A binder for this site on azurin, a bacterial copper protein, has to cover a patch of nonpolar side chains and exposed backbone while accommodating the acidic and basic residues around it. All structures and binding effects described here were computed, and none were measured.

Target sequence: MFLAITKSASAQGSIQKVIIKSNDGMRFDLDEIKVQSGATIELTLVHTGKRTKEEMGHNFVLLQKEVEVRSFAMSVLDEKENGYIPESKEEIISFTKVIAGGESTTITFEAPPKGIYNFLCSVPGHFGLMKGKFIVE

Starting design, a 70-residue helical minibinder: QSMYERYLDYFSKNPDPETTLRILAFQLPPIKRALASGDPSSEDYRDLQERATAFEALQPVFEDRRRAAQ

A model of the two together, with the target as the first chain:
Amino acid sequence: MFLAITKSASAQGSIQKVIIKSNDGMRFDLDEIKVQSGATIELTLVHTGKRTKEEMGHNFVLLQKEVEVRSFAMSVLDEKENGYIPESKEEIISFTKVIAGGESTTITFEAPPKGIYNFLCSVPGHFGLMKGKFIVE
Amino acid sequence: QSMYERYLDYFSKNPDPETTLRILAFQLPPIKRALASGDPSSEDYRDLQERATAFEALQPVFEDRRRAAQ
């Protein structure tokens, strides 16, 4: 008798890949991202422009529920050396580094609980045009 | 502290006022385009207007600093 079938169901939850683009016009190509609860999110930020990080750098910052875009963005003006991310991560679900034109970066995170969350570019001056909703359903 | 004062402090940390002037020159056109087509009654429009006003006021400040550094 030679068959022992043990399947460890290492169920990796579903993986949902998201591509969001940014550009030299200080815009994201999306103002809304929808994901499924329980998914692992693989998010790639693409900068389709040509400008340098100093001139028109962009990041993607996903905020915890009920964190407001403007108050968060204004709180990180002094955080240039940390890529405009606060030292405390209590208000953040996930974030990318700042990238220049022609670059891309990928982050992986677990979808937060069902609900609506804000995302932004936290580079100073950008949030007014570079923000949106991250919807977990 | 006003949005003007917050951004004045931020931009004053750049050692070269030409750097600040370049950043303002890249950010203002997209903001102004959005204001030209936006809804003036919306909170988003009012926030963009406040930022455009602040950044426009900052330009002559840093132009003066550039002249003083030459």

Mutations always refer to the binder, and azurin residues are marked as the target's.

In round 1, Y7F/P30A was predicted to be strongly deleterious. In helix 1, F7 still lay against target M74, L77, P124 and G125 but lost the hydrogen bond to the G125 backbone. In helix 2, A30 kept target M26 and lost G25, while binder I31 also left M26. Neither mutation could be blamed alone.

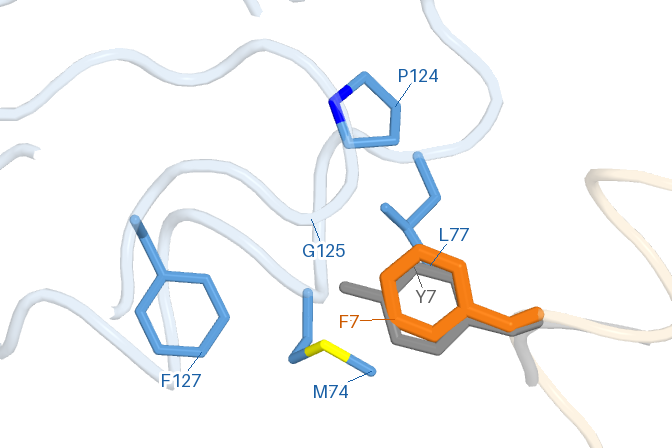
Y7F, with the old side chain gray, the new one orange, and target M74, L77, P124, G125 and F127 blue. In every panel, a dashed line is a polar contact in that particular model; a bond that most other predictions lack is treated as absent in the text.

In round 2, Y7K/R22K/L48V came out far behind in the prediction. The complex could not be modelled reliably, so the new contacts were unknown. Placing a charge where Y7 had met a nonpolar surface was one plausible cost.

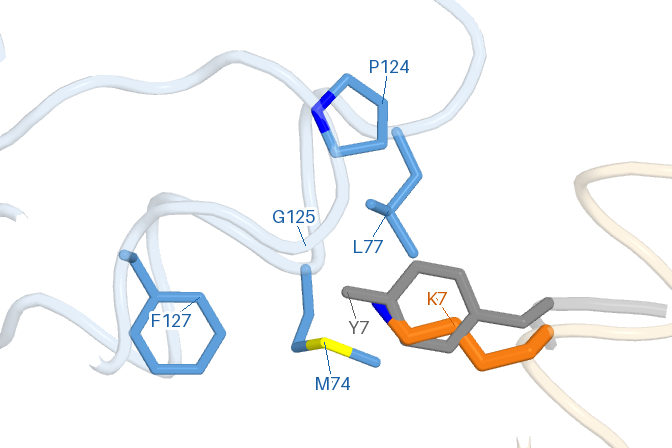
Y7K with target M74, L77, P124, G125 and F127.

Round 3 introduced Y10W/L48V/E50M, and the modelled interface deteriorated sharply. W10 retained a hydrogen bond to target Y84 but lost L77. In helix 3, V48 still touched target G128 and L129, whereas uncharged M50 gave up the salt bridge to target R70. Binder Q27 also traded its hydrogen bond to the target P124 backbone for one to E55, suggesting a shifted fit.

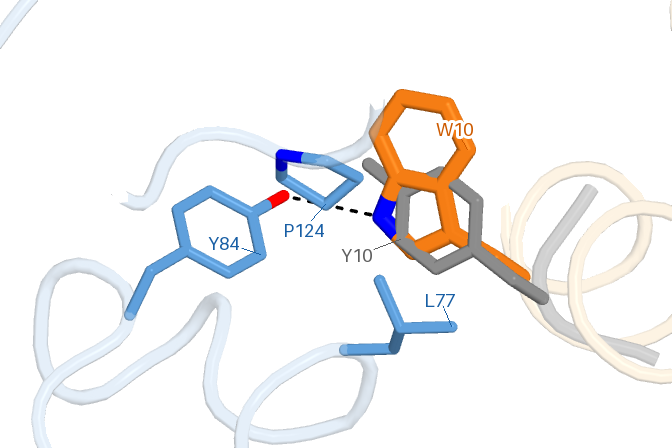
Y10W with target L77, Y84 and P124.

In round 4, I31Y/D47E/E50D was predicted to be beneficial and replaced the start as the working design. Y31 kept target M26, reached L129 and hydrogen-bonded to the G125 backbone. E47 preserved the salt bridge to target R70, while the shorter D50 made no stable contact. One acidic partner for that arginine therefore appeared sufficient.

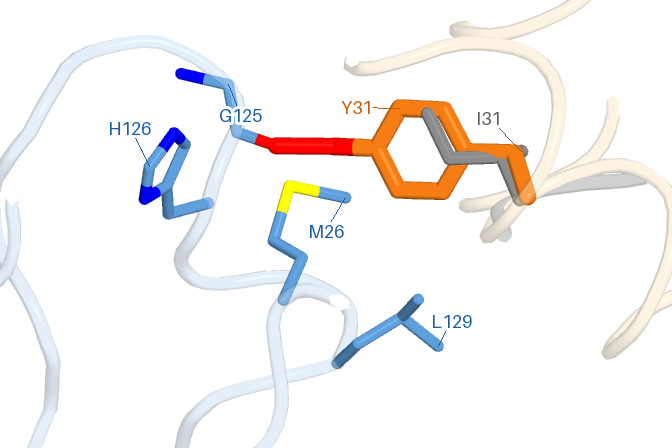
I31Y with target M26, G125, H126 and L129.

F26E/Y31I, in round 5, was predicted to be very harmful. In helix 2, F26 had rested against target R51 and E55; E26 formed a salt bridge with the former but lost the latter. I31 gave up the tyrosine's contacts with target L129 and G125. The new ion pair apparently did not offset these losses.

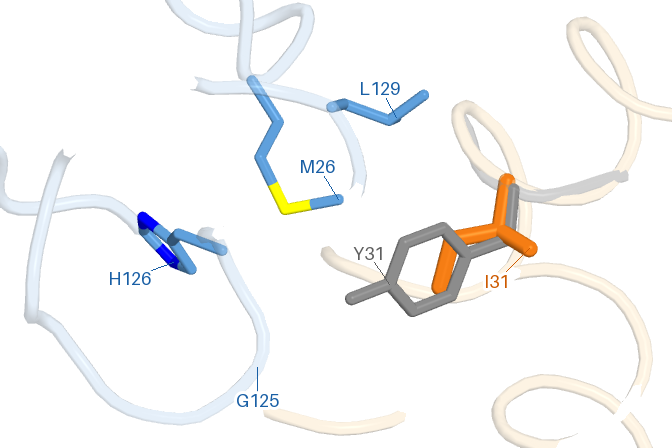
Y31I with target M26, G125, H126 and L129.

Round 6 tested R22L alone, which came out far behind in the prediction. R22 had formed a salt bridge with target E55, and leucine found no lasting partner. This acidic edge of the site probably favored a long, positively charged side chain.

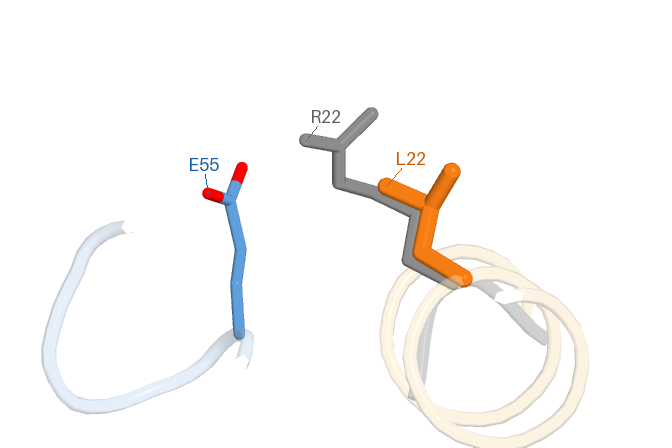
R22L with target E55.

With P15F/Y31I in round 7, the modelled interface improved, and both mutations were carried forward. Loop residue P15 had made no stable contact, but F15 lay against target E54 and K80, presumably along their aliphatic portions. I31 again touched only target M26, while binder N14 gained target K80 and binder Q27 gained target G125 and H126. The new loop contacts offered a likely explanation, although P15F was not tested alone.

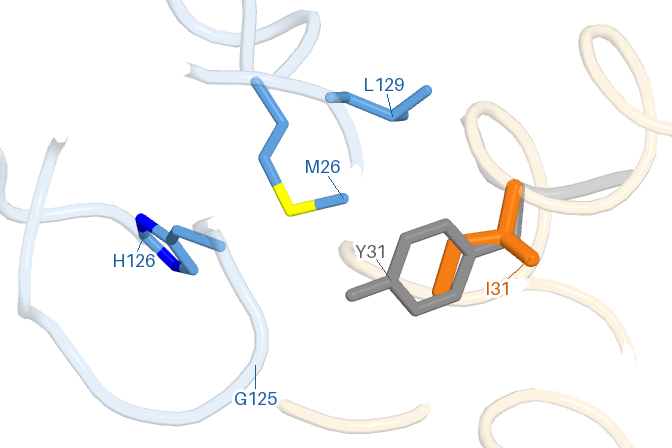
Y31I with target M26, G125, H126 and L129.

In round 8, Y10L/R22Y was predicted to be strongly deleterious. No reliable bound structure emerged to explain this, but the mutations removed both the hydroxyl that had bonded to target Y84 and the charge that had paired with target E55.

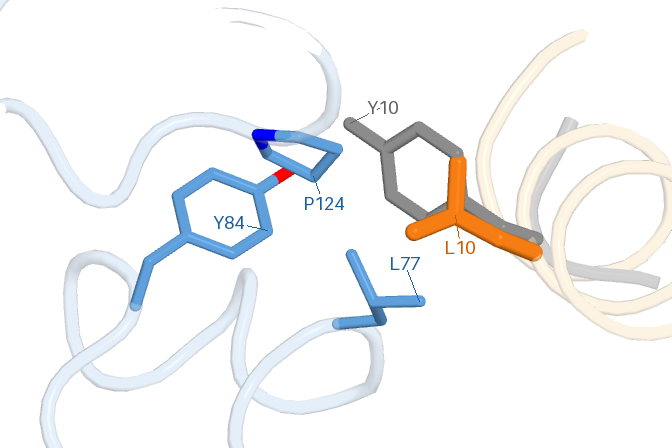
Y10L with target L77, Y84 and P124.

Round 9 brought T20V/P30G, and the modelled interface deteriorated markedly. Position 20 had no persistent target contact before or after. P30 had covered target G25 and M26, whereas glycine only grazed L129, and binder Q27 lost its packing against target G125 and H126. Reduced nonpolar surface and a looser backbone may both have contributed.

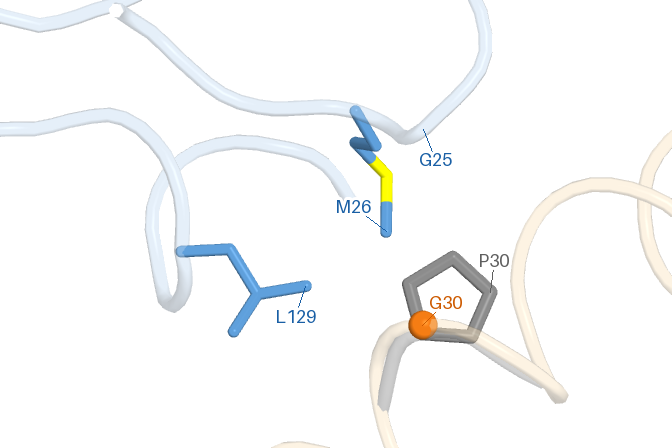
P30G with target G25, M26 and L129.

Y10L/P30I came out far behind in the prediction for round 10. L10 touched target L77 and P124 but lost both packing and hydrogen bonding with Y84. Because I30 retained target G25 and M26, the contacts pointed toward position 10, without excluding a cost from replacing proline.

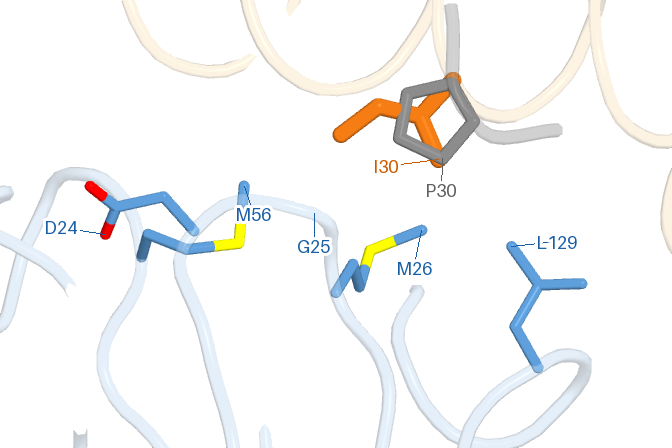
P30I with target D24, G25, M26, M56 and L129.

In round 11, Y7F/Y10F/N14I was predicted to be very harmful. F7 matched the contacts of Y7, which by then lacked its backbone hydrogen bond, and I14 stayed against target K80. F10, like leucine before it, lost target Y84. This suggested that the hydroxyl of binder Y10 mattered, though the mutations were not separated.

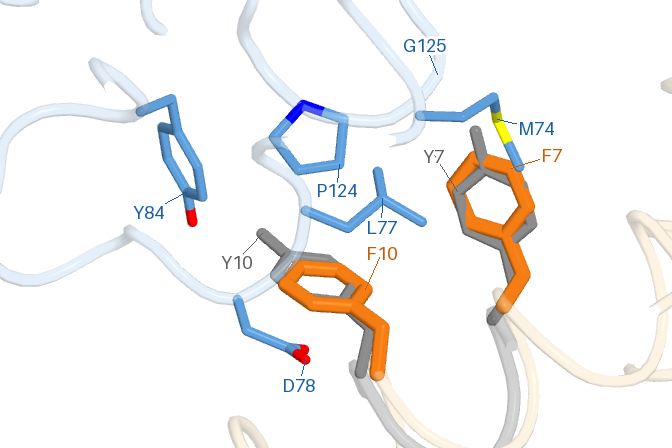
Y7F and Y10F with target M74, L77, D78, Y84, P124 and G125.

Round 12 tested R51Q alone, which was predicted to be helpful and entered the working design. In helix 3, glutamine kept the arginine's packing and backbone hydrogen bond with target G125 but no longer touched F127. These contacts did not explain the gain; a neutral donor may simply have been less costly to bury than a charged one.

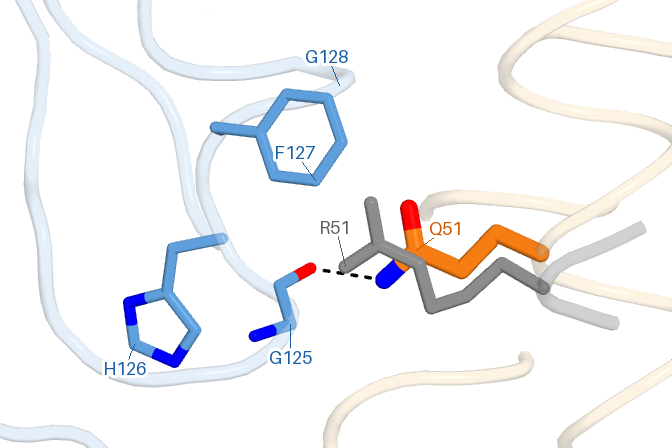
R51Q with target G125, H126, F127 and G128.

In round 13, A34Q/E47P was predicted to be neutral and was not retained. A34 had only brushed target R27 and L129, whereas Q34 hydrogen-bonded to the first and packed against the second. P47 lost the salt bridge to target R70 and the contact with F127. Gain and loss may have cancelled, or both may have been small.

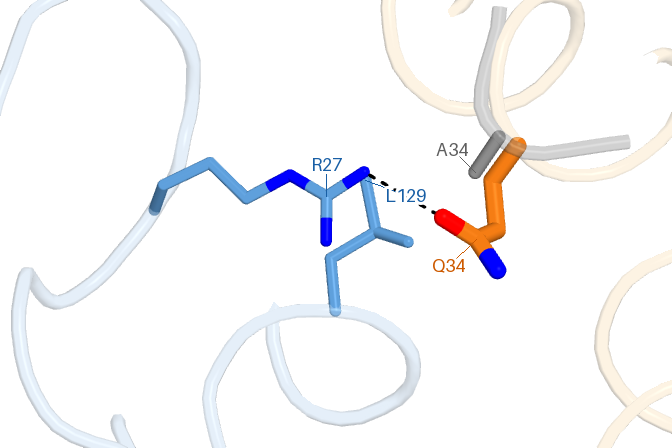
A34Q with target R27 and L129.

F26E/Q27Y/Q51M, in round 14, came out about level in the prediction, leaving the working design unchanged. E26 again paired with target R51. Y27 kept a hydrogen bond to target H126 and reached M56 but lost the bond to the P124 backbone. M51 exchanged its hydrogen bond to target G125 for contact with F127. Added packing may have compensated for the lost polar contacts.

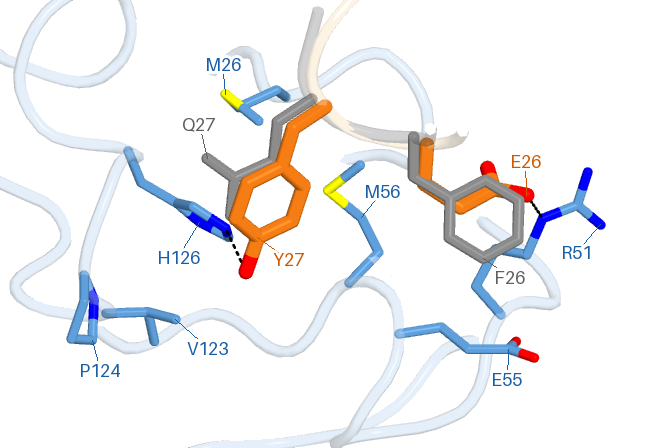
Q27Y and F26E with target M26, R51, E55, M56, P124 and H126.

In round 15, Y7F/Q27I was predicted to be harmless but was not adopted. F7 preserved the tyrosine's packing, while I27 lost both of the glutamine's hydrogen bonds and touched only target M26. Binder M3 gained target M74, and binder Q51 moved from target G125 to F127. These central hydrogen bonds thus appeared dispensable in this setting.

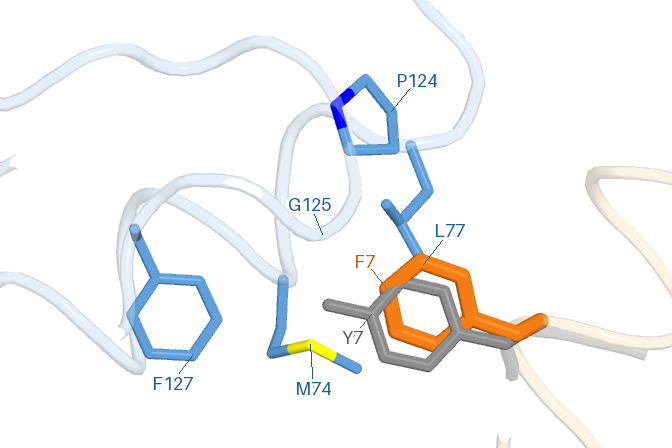
Y7F with target M74, L77, P124, G125 and F127.

With N14E/F26M in round 16, the modelled interface neither improved nor deteriorated, and the working design stood. E14 still touched target K80, without forming a salt bridge, and binder M26 kept target R51 but lost E55. Target D78 lost both its salt bridge to binder K13 and its unfavorable proximity to binder D9, changes that may have offset each other.

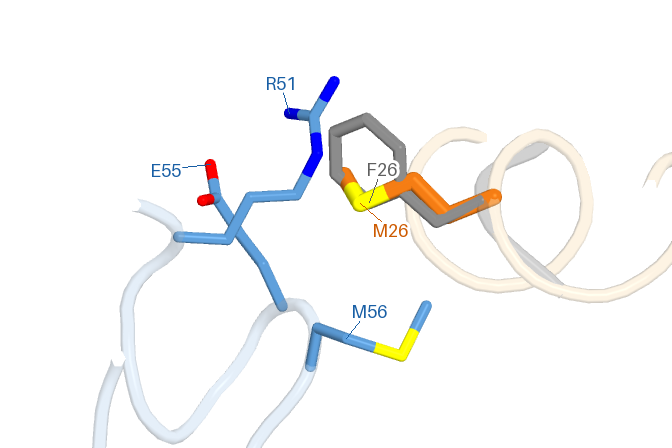
F26M with target R51, E55 and M56.

In round 17, F15L/F26Y/E47Q was predicted to be neutral and was set aside. L15 kept target E54 but lost K80, which instead hydrogen-bonded to the backbone of binder N14. Y26 reproduced the phenylalanine's contacts. Q47 lay against target R70 and F127 without a salt bridge, again suggesting that this ion pair was not essential.

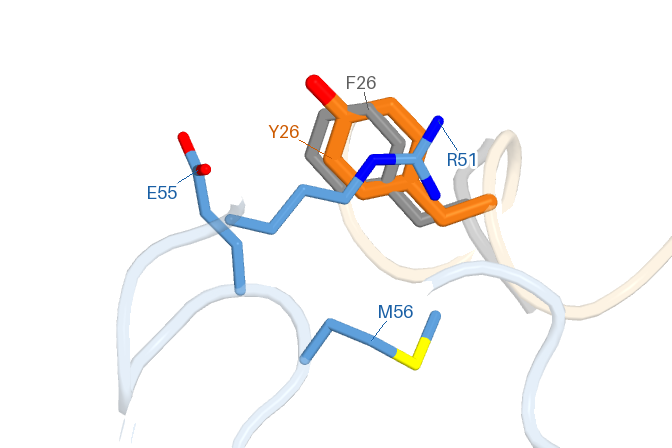
F26Y with target R51, E55 and M56.

The best design was that of round 12, which carried P15F/D47E/E50D/R51Q and came out far ahead of the start in the prediction, with a confidently modelled interface.

Final sequence: QSMYERYLDYFSKNFDPETTLRILAFQLPPIKRALASGDPSSEDYRELQDQATAFEALQPVFEDRRRAAQ

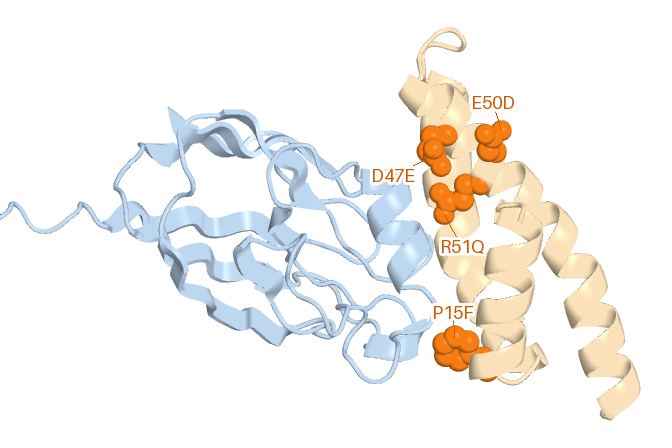
The final complex, with the target pale blue, the binder pale orange, and side chains that differ from the start as orange spheres.

Overall, the predictions favored a nonpolar center held by specific polar contacts at its edges. The clearest preference was for arginine at binder position 22, opposite target E55. Tyrosine at 10, against target Y84 and P124, and proline at 30, against target G25 and M26, also appeared to carry the interface: every replacement fared far worse, though always alongside other mutations. The predictions also favored an aromatic ring at 7 over target M74 and L77, a hydrophobic residue at 15 beside target E54, and neutral glutamine over arginine at 51 near target G125.

Binder positions 26, 27 and 47 accepted varied side chains in at least some combinations, and additional hydrogen bonds or salt bridges did not reliably improve predicted binding. The changes to avoid, according to the predictions, were removing the positive charge at 22 and, less certainly, losing the contact with target Y84, replacing the proline at 30, or placing a charge at 7.